# Fitting a minibinder to a radical enzyme's activator

The surface our binder covers is made mostly of loops, with exposed hydrophobic side chains and charged residues among them. It belongs to the anaerobic ribonucleoside-triphosphate reductase-activating protein of Acetoanaerobium.

The target: MIKICGIEKESIVDGIGLRYVVFAQGCPHKCVGCHNPESHSFDSGNYKMIDEILNDIKRNPLLKGVTFSGGEPFEQANSFIKLSNEIKAFNKERGLNLDIWCFTGYKAEEIVNSKDKAKLELLKSVDILVDGKFDLNLRTIEKPFVGSSNQRIIDINKSNFNNFVLWNDL

The starting binder, a helical design of 74 residues: RLERFIRALRELAEEAGRAGRPHAAYIFPGARYFLKEYDSDDDAFLEFFLEKLERPLRPYADDEEVERIMARLR

Folding the sequences together gives this model.
Amino acid sequence: MIKICGIEKESIVDGIGLRYVVFAQGCPHKCVGCHNPESHSFDSGNYKMIDEILNDIKRNPLLKGVTFSGGEPFEQANSFIKLSNEIKAFNKERGLNLDIWCFTGYKAEEIVNSKDKAKLELLKSVDILVDGKFDLNLRTIEKPFVGSSNQRIIDINKSNFNNFVLWNDL
Amino acid sequence: RLERFIRALRELAEEAGRAGRPHAAYIFPGARYFLKEYDSDDDAFLEFFLEKLERPLRPYADDEEVERIMARLR
Repeated sequence: MIKICGIEKESIVDGIGLRYVVFAQGCPHKCVGCHNPESHSFDSGNYKMIDEILNDIKRNPLLKGVTFSGGEPFEQANSFIKLSNEIKAFNKERGLNLDIWCFTGYKAEEIVNSKDKAKLELLKSVDILVDGKFDLNLRTIEKPFVGSSNQRIIDINKSNFNNFVLWNDL
Repeated sequence: RLERFIRALRELAEEAGRAGRPHAAYIFPGARYFLKEYDSDDDAFLEFFLEKLERPLRPYADDEEVERIMARLR
């Protein structure tokens, strides 16, 4: 199960292409001007079964991928790892190429330095990581998918824990 | 029609940015990127796009603001 504040089954604004978005409930970052302030409380939200999420994904052939967003997905790392593994298994079973995007208020280096086994496993399991806290003083409209210039779009498949490669292959 | 949508979304992003609104942060630039990547002027596609744009606006804009935004695109 994943504790969620919402699901968007067909998003055009949460990564490349048409995406299924899981908005996690609970976020410790407390960013001023946050895009999704209702996701901050760890005491709110509803549980959704990972099998229900997978069934939604399987029923929609128009999806290019799945996005982990909301509050903070890394606060539910084990649940999102299970979802990531099920998406990858579905890809392999059907010869598909659904990718996984993850938005986080952590910096990738913070996740590595945390030495939290589940956070490290989730970090390695996604294709694209959008990292960094929204910073109202650095707000920008120059790049899609980031709200402030301190945030990065990282290509995890081209990266390792010692060198994070920015995604810029447009 | 597609070029008008792309231009209007850039203008909306700039307006929201000046106003300090969350829409500027990811909704309008993300939507604009989606249109440019799909690169279709098909009316059915553009109506689908408008439907999908409206939903992410709802947490941040009341009904009147959403209607004004949608009117700019139509």

The binder's first helix rests on target I141, its second reaches across V13 and P144, and its third runs past E8, E10 and I12. Every structure and binding outcome here is a computed prediction, not a measurement. Each candidate mutates the best design so far, which we call the template.

## 1. Y60K

Provided Y60K is present, the binder's hold on the target is predicted to tighten. In the third helix, the tyrosine packs against target H35 and hydrogen-bonds to its backbone. Lysine gives up the packing, keeps the hydrogen bond and adds a salt bridge to target E38, while binder R10 pairs with target E142. A flexible cation seems to suit this spot better than a ring. This candidate becomes the template.

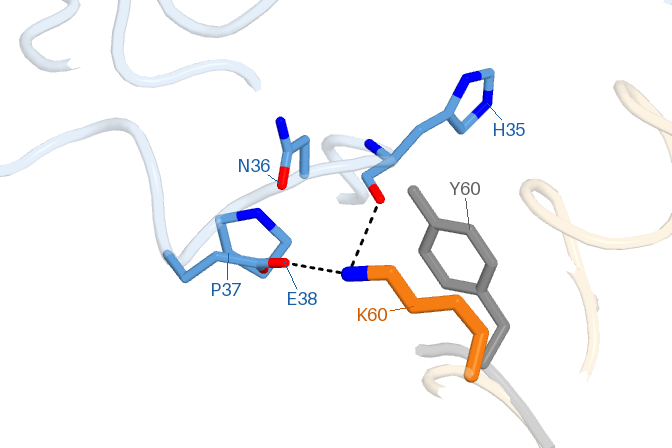
Y60K beside target H35 and E38, with the old side chain gray, the new one orange and target residues blue. The close-ups each come from a single predicted structure, whose polar contacts are dashed; the text counts only contacts that most of the models share.

## 2. H23L, Y26I, Y33I

Modelling H23L, Y26I and Y33I suggests far poorer binding. All three sit in the second helix. H23 only grazes target H35, but Y26 hydrogen-bonds to target V13 and D14 and packs on H35 and F145, and Y33 lies against I16, P144, F145 and L170. Isoleucine has neither tyrosine's reach nor its hydroxyl, which may matter, but the model cannot place this candidate reliably. The template stays.

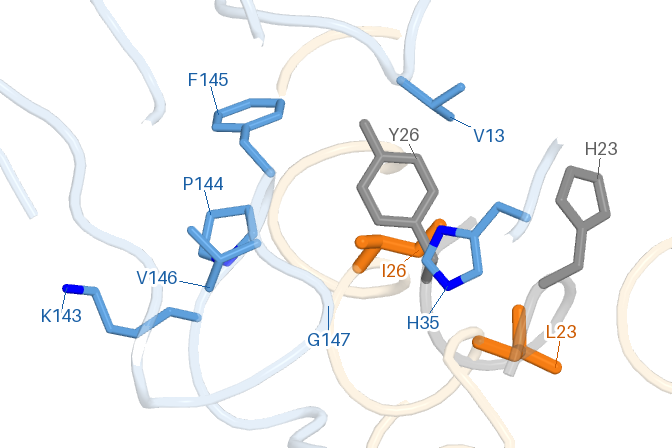
Y26I and H23L overlaid on the template's pose, near target V13, H35 and F145.

## 3. A13L, Y26R, L53I

If A13L, Y26R and L53I go ahead, the template is expected to remain by far the better binder. They enlarge an alanine resting on target I141, replace the ring at 26 with a cation, and reshape a leucine that brushes target I12. No trustworthy pose emerges, so contacts cannot tell us which change does the harm.

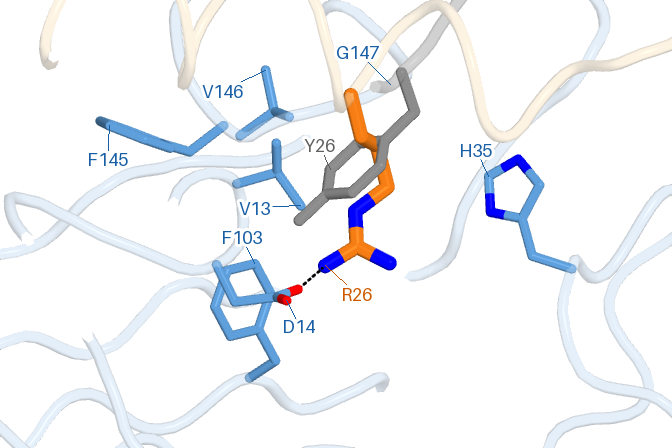
Y26R among target V13, D14, H35 and F145.

## 4. A25Y, Y26N

With A25Y and Y26N, the binder likely ranks below the template. Alanine 25 skims target I141, and its larger replacement finds no lasting contact. N26 loses the tyrosine's hydrogen bonds and packing, only brushing target H35, V146 and G147. Binder P22 also loses a backbone hydrogen bond to H35. The second helix appears less well seated, and neither mutation is kept.

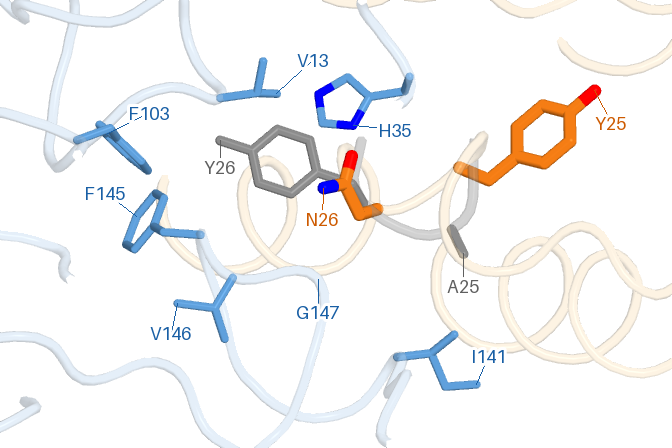
Y26N and A25Y near target H35, I141, V146 and G147.

## 5. G17D, G30N, K52R

Provided G17D, G30N and K52R are all present, the modelled grip tightens. Both glycines make only glancing contact. In the first helix, D17 now forms a salt bridge with target R139 and packs on I141. In the second, N30 packs on target V13 and F145 and hydrogen-bonds to both backbones, bridging two loops. R52 keeps the lysine's packing on target E10 and I12 and its salt bridge to E10.

The former glycines look like the source of the gain, though the mutations are not tested separately. All three enter the template.

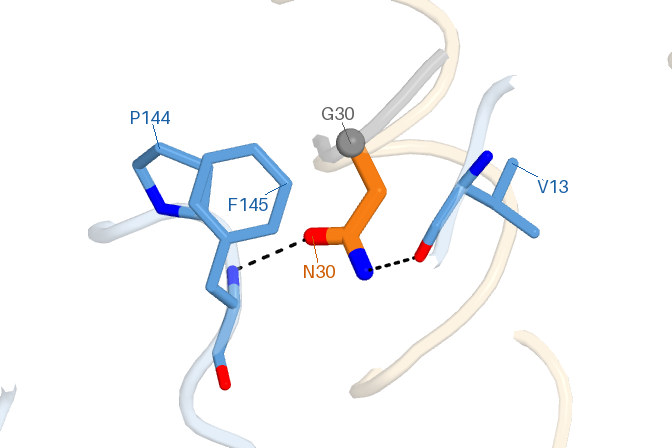
G30N next to target V13, P144 and F145.

## 6. D17R

The prediction for D17R is poorer binding. Arginine still packs on target I141, but the salt bridge is gone and a positive charge now sits near R139. This lone mutation is good evidence that the aspartate's charge is useful, and D17 stays.

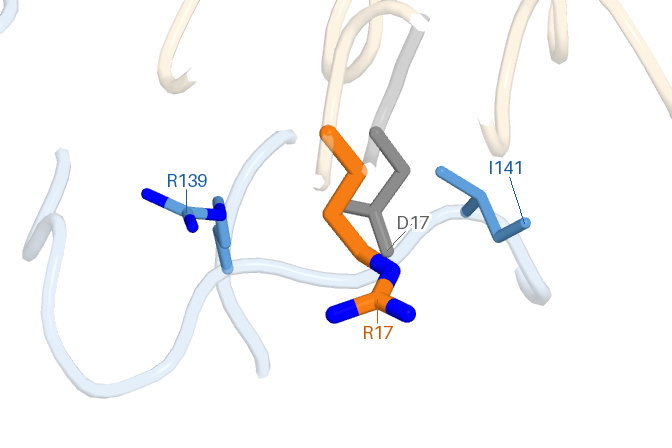
D17R beside target R139 and I141.

## 7. A24S, I27Q

If A24S and I27Q go in, the template should outperform the result by a wide predicted margin. Position 24 has no stable target contact either way. Q27 packs on target V13, which the isoleucine only grazes. Binder Y26 gains target G147, while binder P56 loses V13.

These shifts do not explain so large a drop. Perhaps the polar replacements disturb the binder's own packing. Both are discarded.

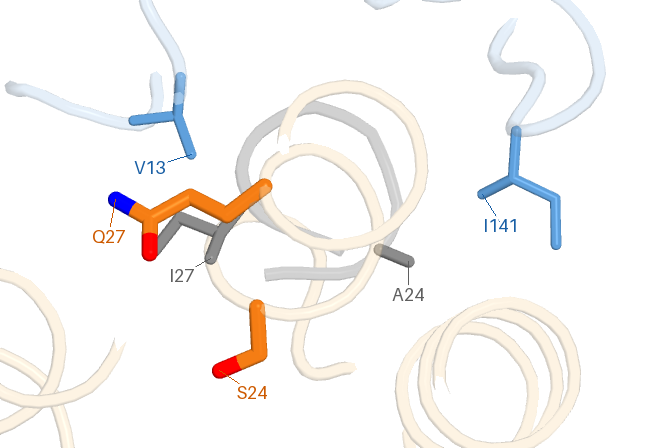
I27Q and A24S, shown with target V13 and I141.

## 8. D17N, R55Q

With D17N and R55Q, the binder likely falls far below the template. Each neutralizes one side of a salt bridge: binder D17 with target R139, and binder R55 with target E8. Losing both is a plausible cause, but there is no dependable pose to check. The template is unchanged.

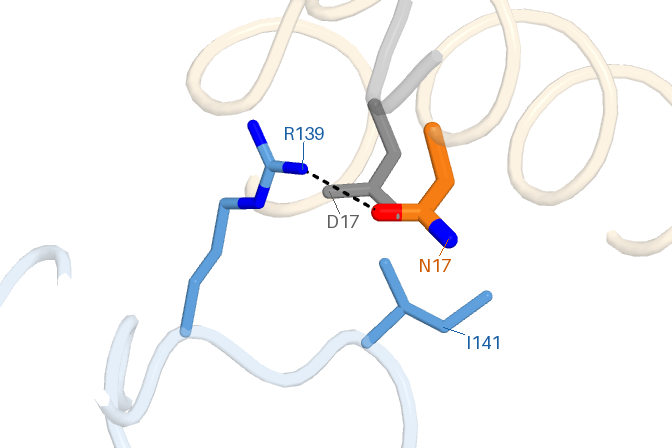
D17N near target R139 and I141.

## 9. P29V, P59K

Provided P29V and P59K are present, the hold is expected to tighten. Proline 29 packs on target I141, and valine extends that contact to P144. Nearby, binder Y26 gains target G147 and N30 gains P144. K59 just reaches target E8, where the proline has no regular contact.

Both mutations remove a proline from a helix, restoring a backbone NH, which may help the helices settle. The pair shares the credit and joins the template.

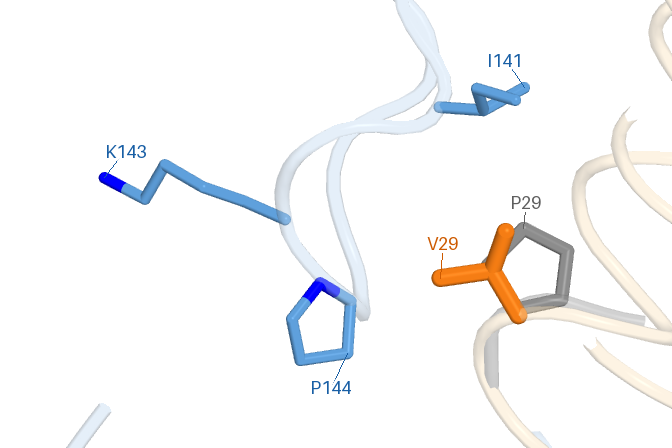
P29V beside target I141, K143 and P144.

## 10. Y26Q, D62S

Modelling Y26Q and D62S suggests essentially unchanged binding. The tyrosine now packs along target F145, V146 and G147, which glutamine touches only lightly. Loop position 62 has no steady contact before or after. Binder H23 picks up target F134 as N30 lets go of P144, possibly an even trade. The ring looks dispensable in this template, but a tie does not earn a place.

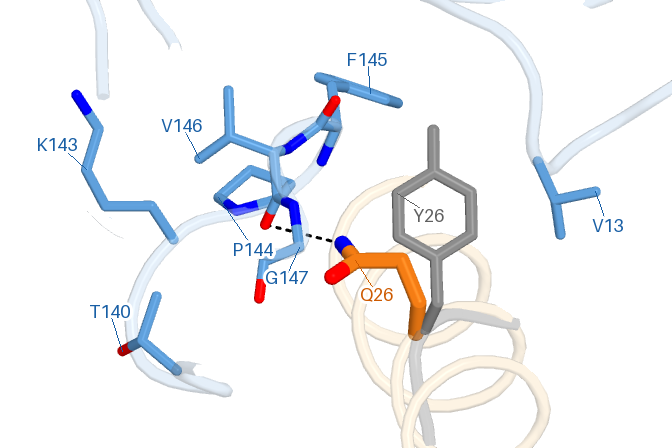
Y26Q alongside target F145, V146 and G147.

## 11. K36I, D39N, F49A

If K36I, D39N and F49A go ahead, the candidate roughly matches the template in predicted binding. Positions 36 and 39 make no lasting target contact in either form. Alanine 49 loses most of the phenylalanine's packing on target I12, while binder R10 gains I141. I12 may be adequately covered by binder F34 and R52. We keep the template.

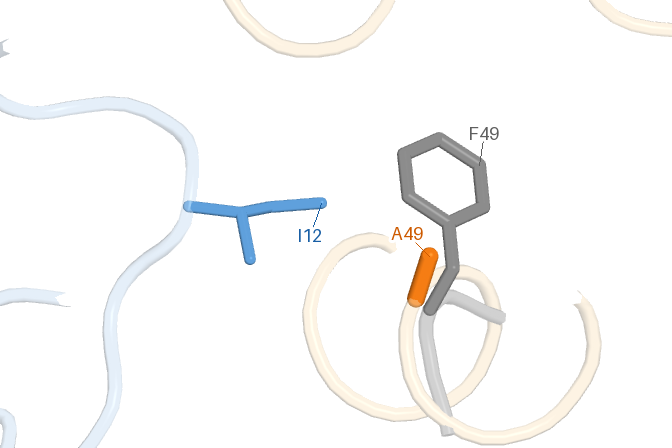
F49A next to target I12.

## 12. Y26Q, F49A, D62S

With Y26Q, F49A and D62S, the binder likely ranks alongside the template. Q26 trades the ring's packing for a hydrogen bond to the backbone of target V146. A49 again only skims target I12, and S62 stays uninvolved. Even removing both rings has little predicted cost, but nothing is carried forward.

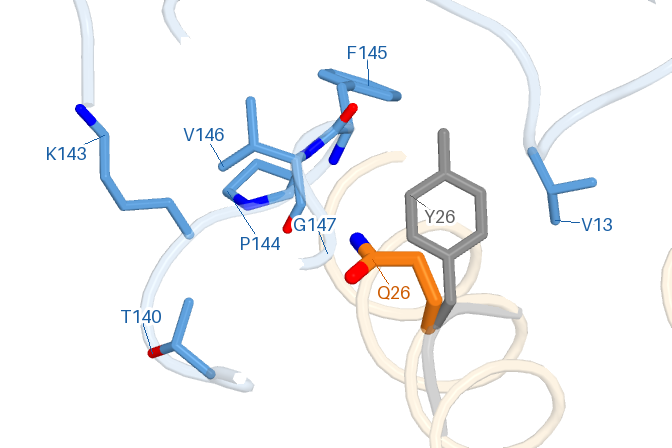
Y26Q with the target loop from K143 to G147.

## 13. Y26Q, P56A

Provided Y26Q and P56A come together, the modelled grip stays about the same. This time Q26 hydrogen-bonds to the backbone of target K143, so glutamine seems to have no fixed partner. A56 loses most of the proline's packing on target V13. In possible compensation, binder H23 packs on target F134, R55 packs on E8, and K59 forms a salt bridge with E8. The template stands.

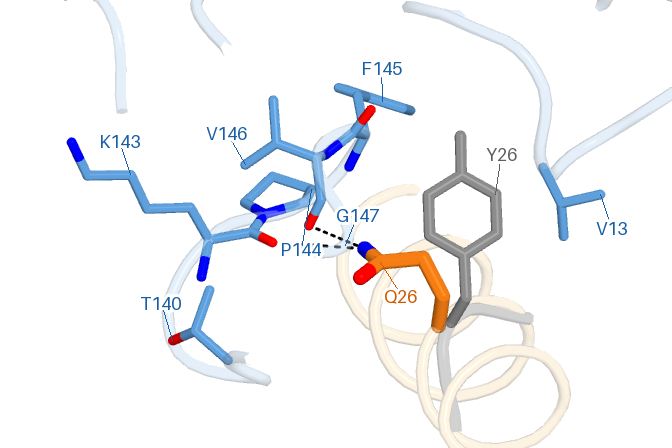
Y26Q near target K143, P144 and F145.

## 14. A31Q, R52D

The model points to much poorer binding for A31Q and R52D. Q31 packs on target V13, where alanine only grazes I12 and V13. D52 loses the arginine's salt bridge and packing, leaving a short acid near target E10. Binder I27 gains V13, but F48 comes off L18. Charge reversal is the natural suspect, though crowding at 31 may contribute. Both mutations are dropped.

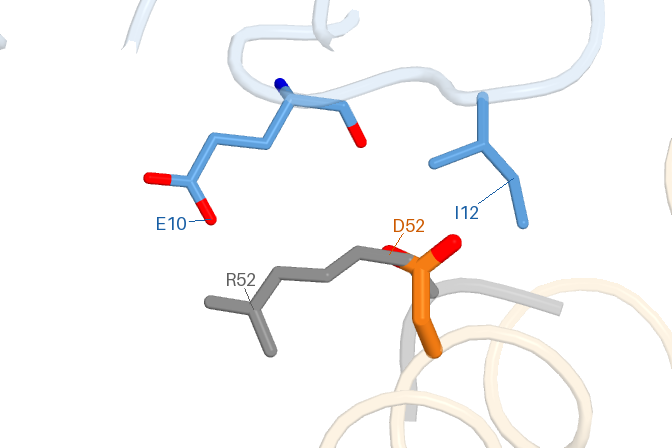
R52D beside target E10 and I12.

## 15. D17N, A31I

If D17N and A31I go ahead, the template remains much the stronger predicted binder. N17 still packs on target I141, but its salt bridge to R139 becomes a hydrogen bond. I31 presses on target I12 and V13. Binder P22 gains R139, while Y26 loses G147 and N30 loses P144. The lost charge, extra bulk shifting the second helix, or both could be responsible, and neither mutation is kept.

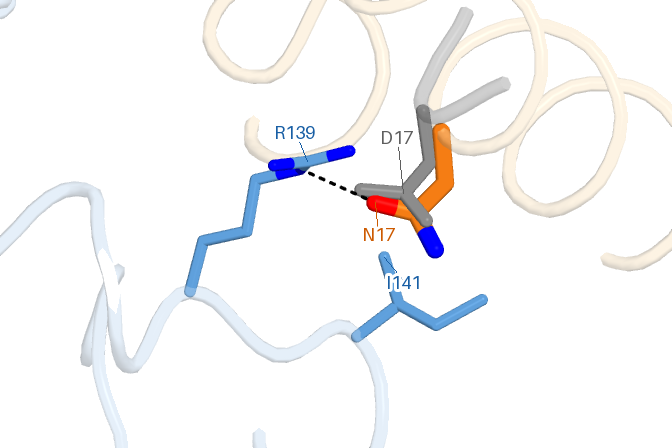
D17N with target R139 and I141.

## What this target wants

The best design is candidate 9, predicted to bind far better than the start, with a confidently modelled interface. It carries G17D, P29V, G30N, K52R, P59K and Y60K.

Its sequence: RLERFIRALRELAEEADRAGRPHAAYIFVNARYFLKEYDSDDDAFLEFFLERLERPLRKKADDEEVERIMARLR

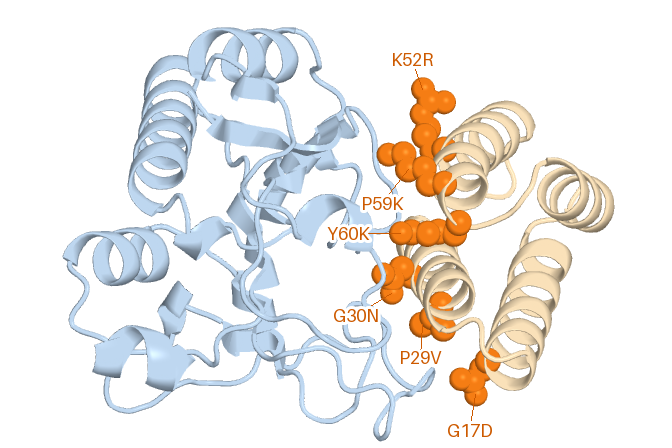
The final complex, with the target pale blue, the binder pale orange and side chains that differ from the start as orange spheres.

The predictions favor complementary charges: an acid at binder position 17 for target R139, and long cations at 52 and 55 for E10 and E8. Lysine is preferred to tyrosine at 60, beside target H35. The evidence is cleanest at 17 and 60, where single mutations were tried.

Between these sites, the favored design places valine 29 on target I141 and P144, and asparagine 30 between the V13 and F145 backbones. Its aromatic Y33 and F34 cover the hydrophobic patch around target I12, I16 and F145, though neither is tested alone. Glutamine at 26 and alanine at 49 or 56 appear tolerated.

The models argue against removing the negative charge at 17 or reversing the charge at 52. With less certainty, since these come in combinations, they also discourage larger residues at 31, polar ones at 24 and 27, and isoleucine, arginine or asparagine at 26.